# Side-chain swaps at a nanobody interface with RepB

The target is protein RepB from Lactobacillales, possibly a single domain of it: MENENRTDWTLPRKNLNPKTKQPYKRGRNWWIVVYPESLPENWKEIISTEPVAISPLHDKDVNADGTKKKPHYHIVFNYKGNKSFEQMDEMARVLRAPIPERVLLQSFK

The starting binder is a nanobody of 115 residues: QLQLVESGGGLVQAGGSMRLSCAASRNNISFPVGWHRQAPGKQRELVAKILYGVTTYADSVKGRFTISRDNTKNTVYLQMNSLKVEDTAVYYCAATLFSTNEEYWGQGTQVTVSS

Computed backbone of the complex, before any changes:
């Protein structure tokens, strides 16, 4: 039942922040990176019922090794109630996306 | 408030099939709906959950049970095939509002599997 592959949306993923090696804490604000080529066809309908903000397409970002990142959107979820990683992982799996992350304001600059 | 009403339980022979229904008082597509069960003397356990068509199953029911949703009827179904005596339990429908984490539970429906 555990799934350590952070991009495999078909099974629940482990609550482990790859940078800090600690579980993500519960919170109201989460973000999910989504890739246009992976999104389910009805993704806009799905997010239209959620309290979200979606970024412009990011097509100029680079990885730490200097290679170009794939084009992607950031979807920020702003809930009234705290969400666990497990709850947000379910939403990320609906969007066929990698593991969700807690909001880091610097990520949108 | 969201109200959930289960139906479809009863007595069935081992090896048989049964379908449970969970009718919601309003459209619930935007939050997870799950089936839980509680056998005598045991803790309540998640059996199956569905959110926007993404499904999760307990290992004990994989390949035998199927959860599905009909949004036109605001109803979630649990199709139970190849039933075993150990599937005997009260089955509960539950939903969690994603925005507030409020939980809503149905009254439960008894499923009894006889040998």
């Amino acid at each position: 039942m555990e799934n350590e592959n952070r991009t495999d949306w078909t099974l629940p993923r482990k609550n482990l922040n790859p940078k800090t090696k600690q579980p993500y804490k519960r919170g109201r604000n989460w973000w999910i990176v989504v890739y246009p080529e992976s999104l389910p066809e009805n993704w806009k309908e799905i997010i239209s019922t959620e309290p979200v903000a979606i970024s412009p397409l990011h097509d100029k970002d680079v990885n730490a090794d200097g290679t170009k990142k794939k084009p992607h959107y950031h979807i920020v979820f702003n809930y009234k109630g705290n969400k666990s990683f497990e709850q947000m992982d379910e939403m990320a799996r609906v969007l066929r996306a990698p593991i969700p992350e807690r909001v880091l304001l610097q990520s949108f600059k | 408030q969201l109200q959930l009403v289960e139906s479809g339980g009863g007595l069935v022979q081992a090896g048989g099939s049964m379908r449970l229904s969970c009718a919601a008082s309003r459209n619930n597509i935007s939050f997870p709906v799950g089936w839980h069960r509680q056998a005598p003397g045991k803790q309540r356990e998640l059996v199956a959950k569905i959110l926007y068509g993404v499904t999760t199953y307990a290992d004990s029911v994989k390949g035998r049970f199927t959860i599905s949703r009909d949004n036109t009827k605001n109803t979630v179904y649990l199709q139970m095939n190849s039933l075993k005596v150990e599937d005997t339990a009260v089955y509960y429908c539950a939903a969690t509002l994603f925005s507030t984490n409020e939980e809503y539970w149905g009254q439960g429906t008894q499923v009894t599997v006889s040998s």

The site on RepB combines helical and loop surfaces. The helices present nonpolar Ile46, Met88, Met91 and Val94 alongside Thr49, Gln87, Glu90 and Arg93, while the loops supply Glu50 and the stretch from Tyr79 to Lys83. Of the nanobody's three binding loops, CDR2 lies against the helices, where its Lys49 forms a salt bridge with target Glu90. CDR3 places Phe98 against the two methionines and also meets the target loop around Lys83.

Residues are numbered sequentially along each chain, with no antibody scheme. All structures and changes in binding described here come from computer prediction, and none has been measured experimentally. Each step makes one swap in the parent sequence, meaning the best design up to that point, and is judged against it.

## CDR2 and the target helices

Step 1 puts valine in place of binder Leu51, which rests against target Glu90 and Val94. The swap is computed to be unfavorable. No reliable bound arrangement emerges for the variant, but valine is a carbon shorter and may fail to reach the helix surface that leucine covers.

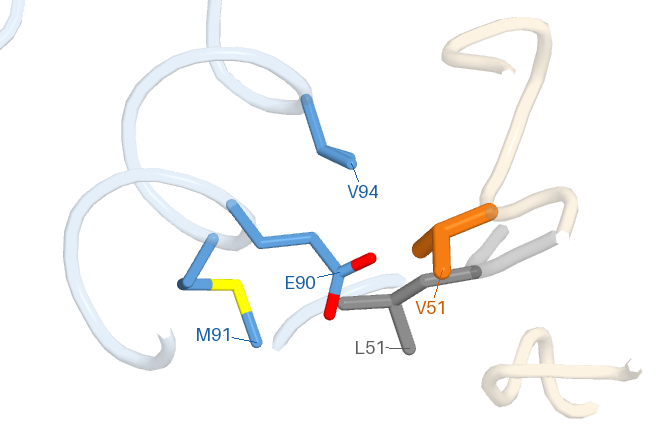
Valine (orange) in place of Leu51 (gray), with target Glu90, Met91 and Val94 (blue). Dashes in these pictures mark polar contacts in a single prediction; the text follows the consensus of the predictions, so the two can differ.

Step 2 tries arginine in place of binder Tyr52, which lies against target Ile46 and Val94 and hydrogen bonds to Thr49 and Glu50. The computed effect is unfavorable, and the variant's contacts are too uncertain to describe. A long, flexible, positively charged side chain may be a poor match for this small nonpolar patch.

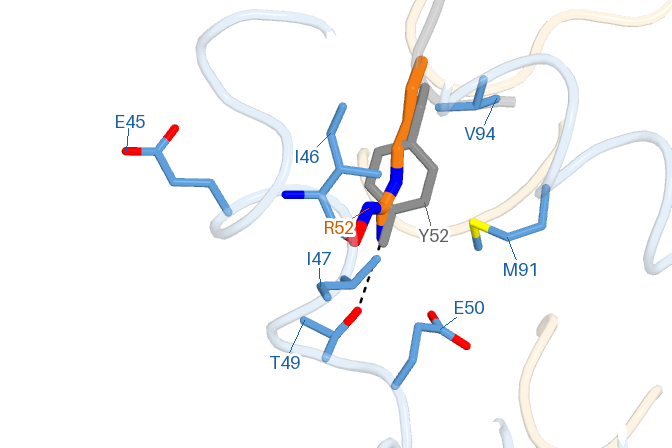
Arginine in place of Tyr52, with target Glu45, Ile46, Ile47, Thr49, Glu50, Met91 and Val94.

In step 3, alanine in place of the same Tyr52 reduces the side chain facing Ile46 and Val94 to a methyl group. This too is computed to be unfavorable. The complex is again poorly defined, although alanine is plausibly too short to cover those two residues.

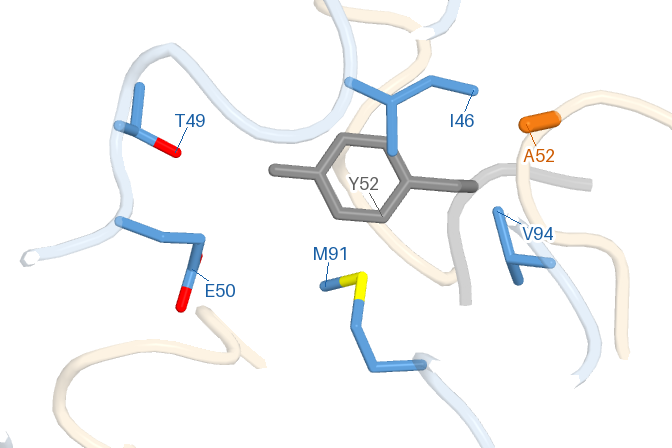
Alanine in place of Tyr52, with target Ile46, Thr49, Glu50, Met91 and Val94.

## CDR3 and the loop around Lys83

Step 4 introduces arginine in place of binder Thr100, which only grazes target Gly81 and Lys83. The prediction is unfavorable and leaves the binder's placement uncertain. With so little direct contact to lose, the cost may come from added bulk, or from positive charge near Lys83.

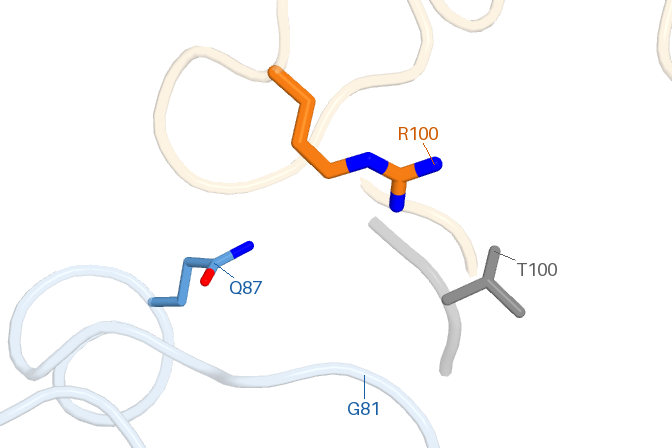
Arginine in place of Thr100, laid onto the parent's pose, with target Gly81 and Gln87.

Step 5 sets proline in place of Thr100, at the same light contact with Gly81 and Lys83. It is computed to be strongly unfavorable, with no dependable model of the complex. Proline restricts the backbone and removes its amide hydrogen, which could distort the loop carrying the binder's Phe98 and Asn101.

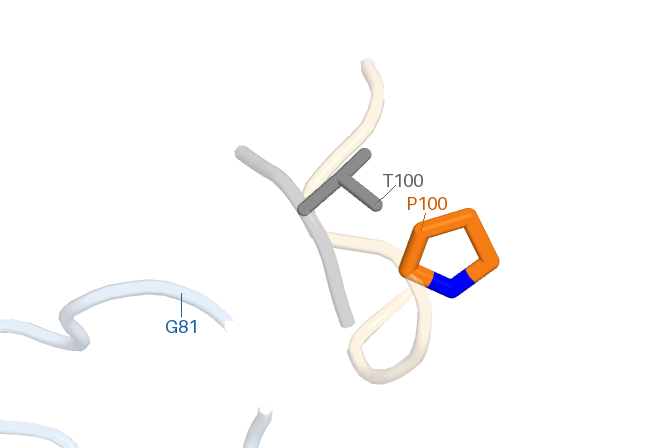
Proline in place of Thr100, with target Gly81.

Binder Asn101 hydrogen bonds to target Lys83, Gln87 and the backbone of Asn82. Glutamine in place of Asn101, in step 6, is computed to be unfavorable. Its contacts cannot be assigned, but an extra methylene probably moves the amide out of register with those partners. The starting design remains the parent sequence.

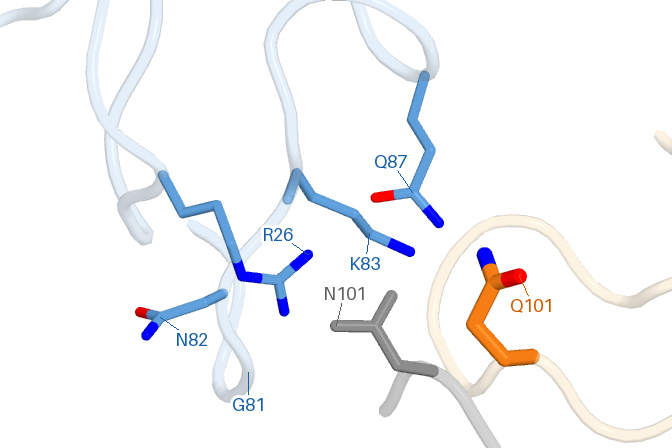
Glutamine in place of Asn101, with target Arg26, Gly81, Asn82, Lys83 and Gln87.

## The edges near Thr49 and Arg93

Step 7 puts glutamine in place of Ser30, a CDR1 residue that brushes target Thr49 and Glu50. The swap is computed to be strongly favorable and enters the parent sequence. Gln30 itself only skims Thr49. Elsewhere, binder Thr55 gains a backbone hydrogen bond to target Arg93, and binder Tyr52 loses its hydrogen bond to Thr49. These changes suggest a small shift in how the binder sits, but they do not explain the size of the gain.

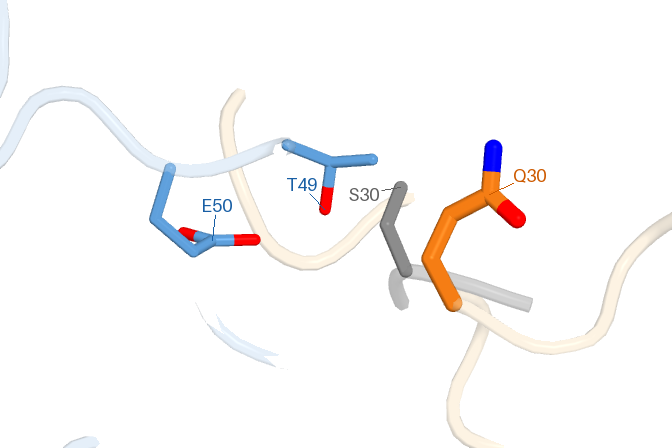
Glutamine in place of Ser30, with target Thr49 and Glu50.

Step 8 tests leucine in place of binder Thr56, a hydrogen bond partner of target Arg93. The computed outcome is unfavorable, so threonine stays. Leu56 lacks that bond and makes only glancing contact with target Pro12, although binder Gln30 settles against Thr49. A larger, wholly nonpolar side chain may be poorly accommodated beside the charged arginine.

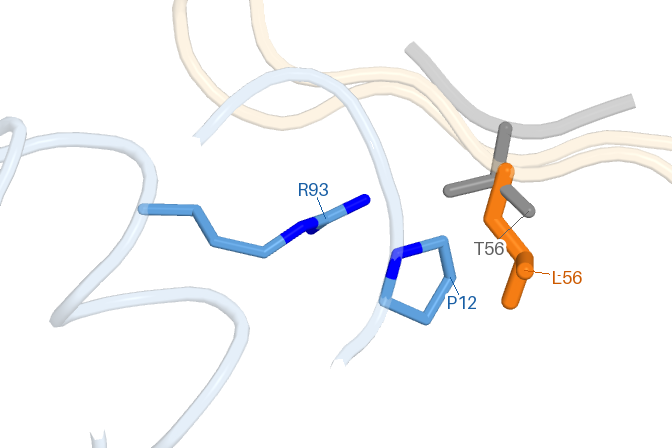
Leucine in place of Thr56, with target Pro12 and Arg93.

In step 9, aspartate stands in place of binder Gly53, which has no consistent contact with the target. This is computed to be favorable, and Asp53 is carried forward with Gln30. The new carboxylate forms a salt bridge with target Arg96, while binder Asn101 now also rests against target Lys83. The added charge pair is the likeliest source of the gain.

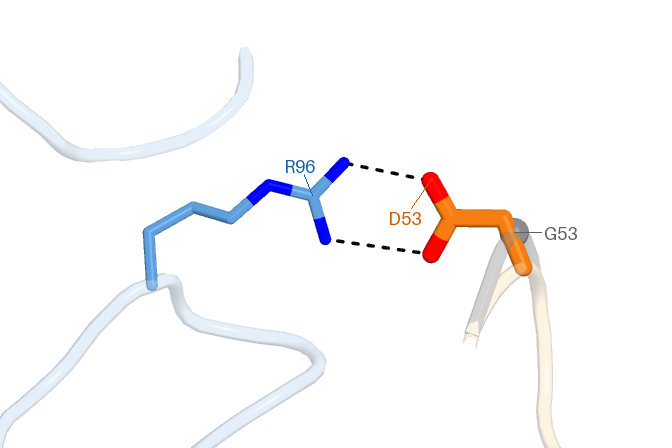
Aspartate in place of Gly53, with target Arg96.

## Threonines beside Lys83 and Arg93

Step 10 places tyrosine where the parent sequence has Thr100, in faint contact with target Lys83. The swap is computed to be strongly unfavorable. Tyr100 touches Lys83 just as lightly, so the contacts do not account for the loss. Taken with arginine and proline, the result suggests that CDR3 needs a compact residue with an ordinary backbone here to hold its shape.

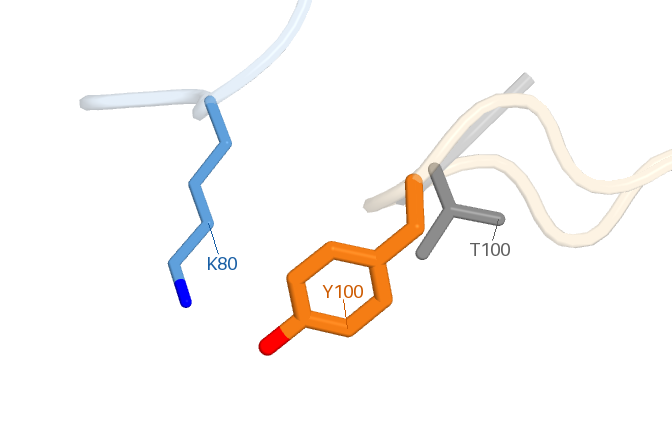
Tyrosine in place of Thr100, with target Lys80.

Step 11 tries tryptophan in place of binder Thr55, which makes a backbone hydrogen bond with target Arg93. Predicted binding is essentially unchanged, and the swap is not kept. Trp55 preserves the bond and adds no contact, as would be expected if the side chain contributes little to the interface.

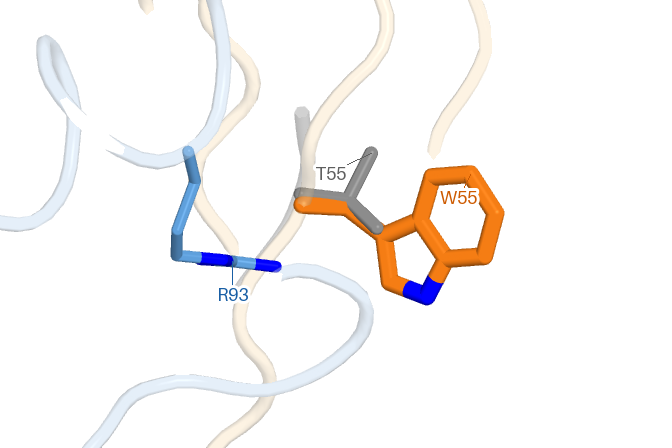
Tryptophan in place of Thr55, with target Arg93.

## The helical face from Ile46 to Glu90

Step 12 introduces threonine in place of Pro32, a CDR1 residue that scarcely reaches target Glu90. The computed effect is favorable, and Thr32 joins Gln30 and Asp53 in the parent sequence. Threonine hydrogen bonds to Glu90. Proline has no donor to offer a carboxylate, so the new bond is a reasonable explanation, though a freer backbone may also help.

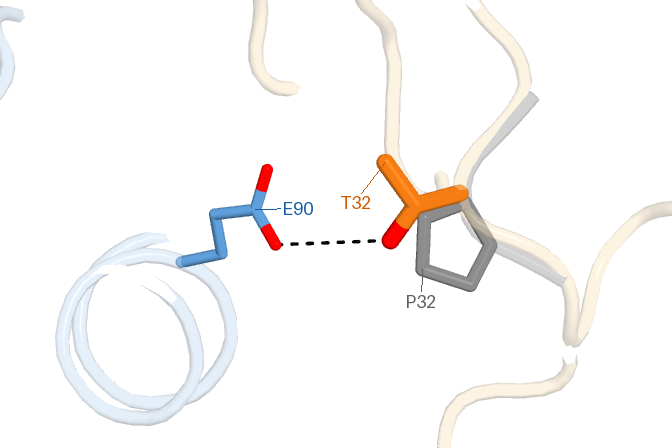
Threonine in place of Pro32, with target Glu90.

Step 13 puts aspartate in place of binder Tyr52, which still covers target Ile46 and Val94. The swap is computed to be neutral, and tyrosine is retained. Asp52 keeps both contacts and hydrogen bonds to target Asn42. Binder Gln30 gains hydrogen bonds to target Ser48 and the Glu45 backbone, and binder Ser99 gains a backbone hydrogen bond with target Glu50. These bonds may offset the cost of losing the ring and setting a charge against a nonpolar surface.

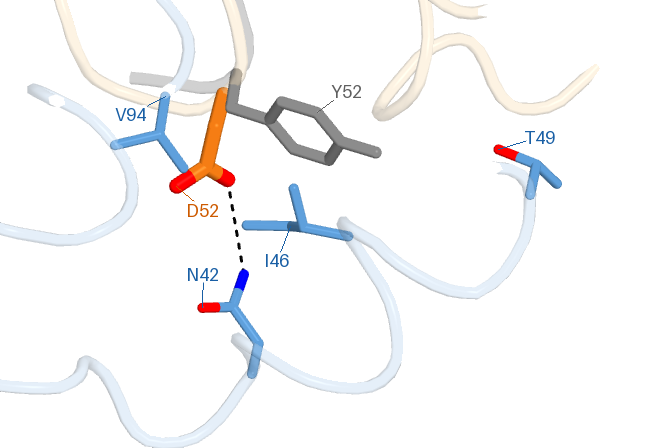
Aspartate in place of Tyr52, with target Asn42, Ile46, Thr49 and Val94.

In step 14, asparagine in place of binder Gln30 shortens a side chain that now rests on target Thr49. The prediction shows no appreciable change, and glutamine stays. Asn30 touches Thr49 only lightly, so close contact there seems dispensable. Either amide appears to serve, although the contacts do not reveal why.

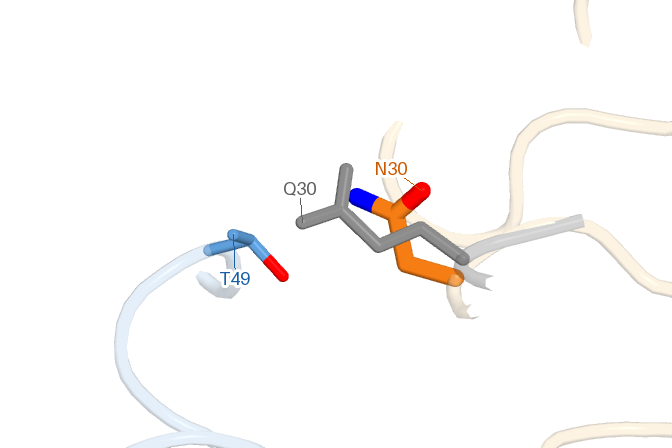
Asparagine in place of Gln30, with target Thr49.

Step 15 tests histidine in place of binder Thr32, which hydrogen bonds to target Glu90. It is computed to be unfavorable. His32 keeps a hydrogen bond to Glu90 and also presses against it, but binder Thr56 loses its bond to target Arg93. The larger ring may nudge the neighboring CDR2 out of its preferred seating, outweighing the closer local contact.

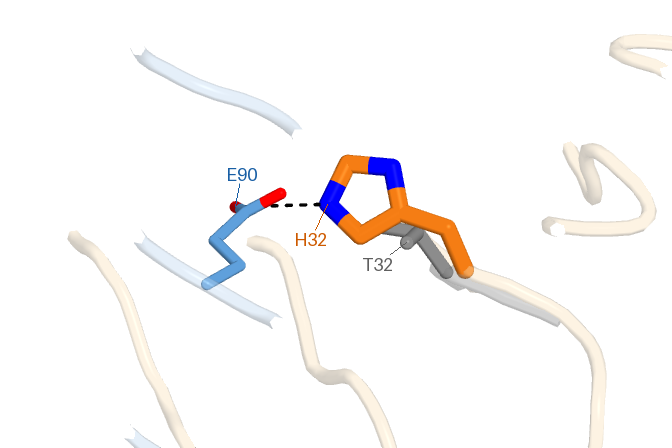
Histidine in place of Thr32, with target Glu90.

## Contacts along CDR3 and CDR2

Step 16 sets tryptophan in place of binder Ser99, which lightly contacts target Thr49, Glu50, Tyr79 and Lys83. The computed result is unfavorable. Trp99 lies against target Pro51 and Tyr79 and forms backbone-to-backbone hydrogen bonds with Lys80 and Gly81. Binder Leu51 also reaches target Met91, and Tyr52 regains its bond to Thr49. However, the binder loses the hydrogen bonds from Thr32 to Glu90 and from Thr55 to Arg93, along with the contact of Thr56 with Pro12. The bulky indole seems to win its contacts by shifting the binder away from more useful ones.

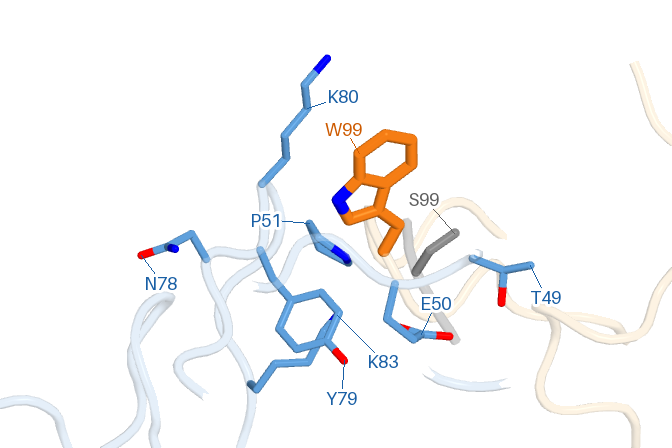
Tryptophan in place of Ser99, with target Thr49, Glu50, Pro51, Asn78, Tyr79, Lys80 and Lys83.

Step 17 tries histidine in place of binder Tyr52, over target Ile46 and Val94. Computed binding is about level with that of the parent sequence, which is left as it is. His52 rests on the same two residues. Coverage of this patch, shared by tyrosine, aspartate and histidine, probably matters more than the phenol group itself.

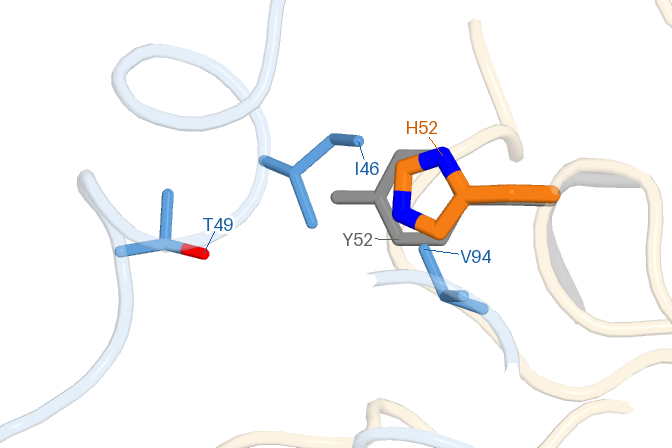
Histidine in place of Tyr52, with target Ile46, Thr49 and Val94.

Step 18 puts serine in place of binder Thr56, which sits against target Pro12 and hydrogen bonds to Arg93. The swap is computed to make little difference and is not adopted. Ser56 only brushes both residues, so the hydrogen bond appears inessential. The earlier penalty for leucine therefore more likely reflects its size or nonpolar character.

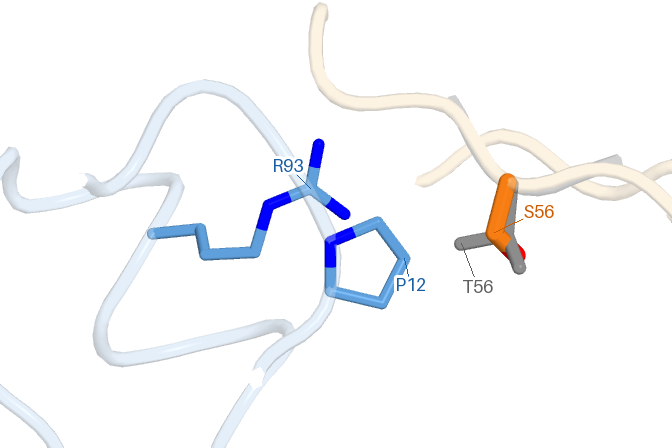
Serine in place of Thr56, with target Pro12 and Arg93.

## The interface as a whole

The best design of the series carries glutamine in place of Ser30, threonine in place of Pro32 and aspartate in place of Gly53. Its interface is modelled with confidence and is computed to be much more favorable than that of the starting design.

Its sequence is: QLQLVESGGGLVQAGGSMRLSCAASRNNIQFTVGWHRQAPGKQRELVAKILYDVTTYADSVKGRFTISRDNTKNTVYLQMNSLKVEDTAVYYCAATLFSTNEEYWGQGTQVTVSS

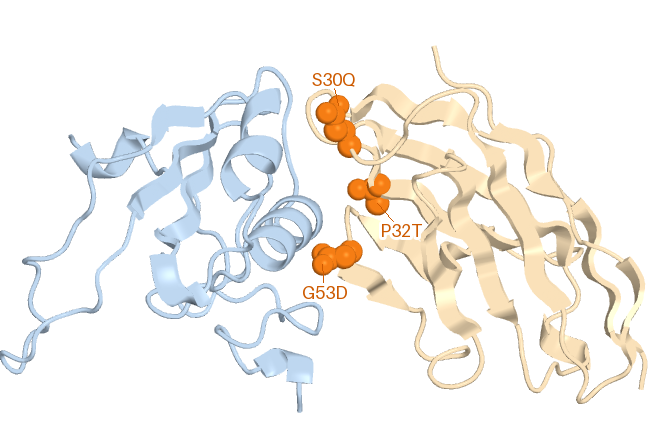
The whole complex, with the target in pale blue, the binder in pale orange and the side chains that differ from the start as orange spheres.

The predictions favor a binder that covers the nonpolar parts of the RepB helices and pairs with the charges around them. In CDR2, Leu51, Tyr52 and Val54 gather on target Val94. Position 51 does better with leucine than valine, and position 52 accepts tyrosine, histidine or aspartate, each of which also reaches Ile46. Target Glu90 takes a salt bridge from Lys49 and a hydrogen bond from a small donor at position 32, while target Arg96 pairs with an acidic residue at position 53. An amide side chain is favored at position 30, and a small hydroxyl-bearing one at position 56. Position 55 acts through a backbone hydrogen bond and tolerates even tryptophan.

In CDR3, Phe98, which is never varied, lies against target Glu50, Gln87, Met88 and Met91. Asn101 appears to have the length needed to bond with target Asn82, Lys83 and Gln87. Between them, compact Ser99 and Thr100 are preferred despite making little contact.

The predictions disfavor bulky residues at binder positions 32, 56, 99 and 100, proline at 100 and a longer amide at 101. Alanine and arginine at 52, tested only in the starting design, are also disfavored. Extra contacts alone are a poor guide at this site, because a larger side chain can gain them locally while others are lost across the interface.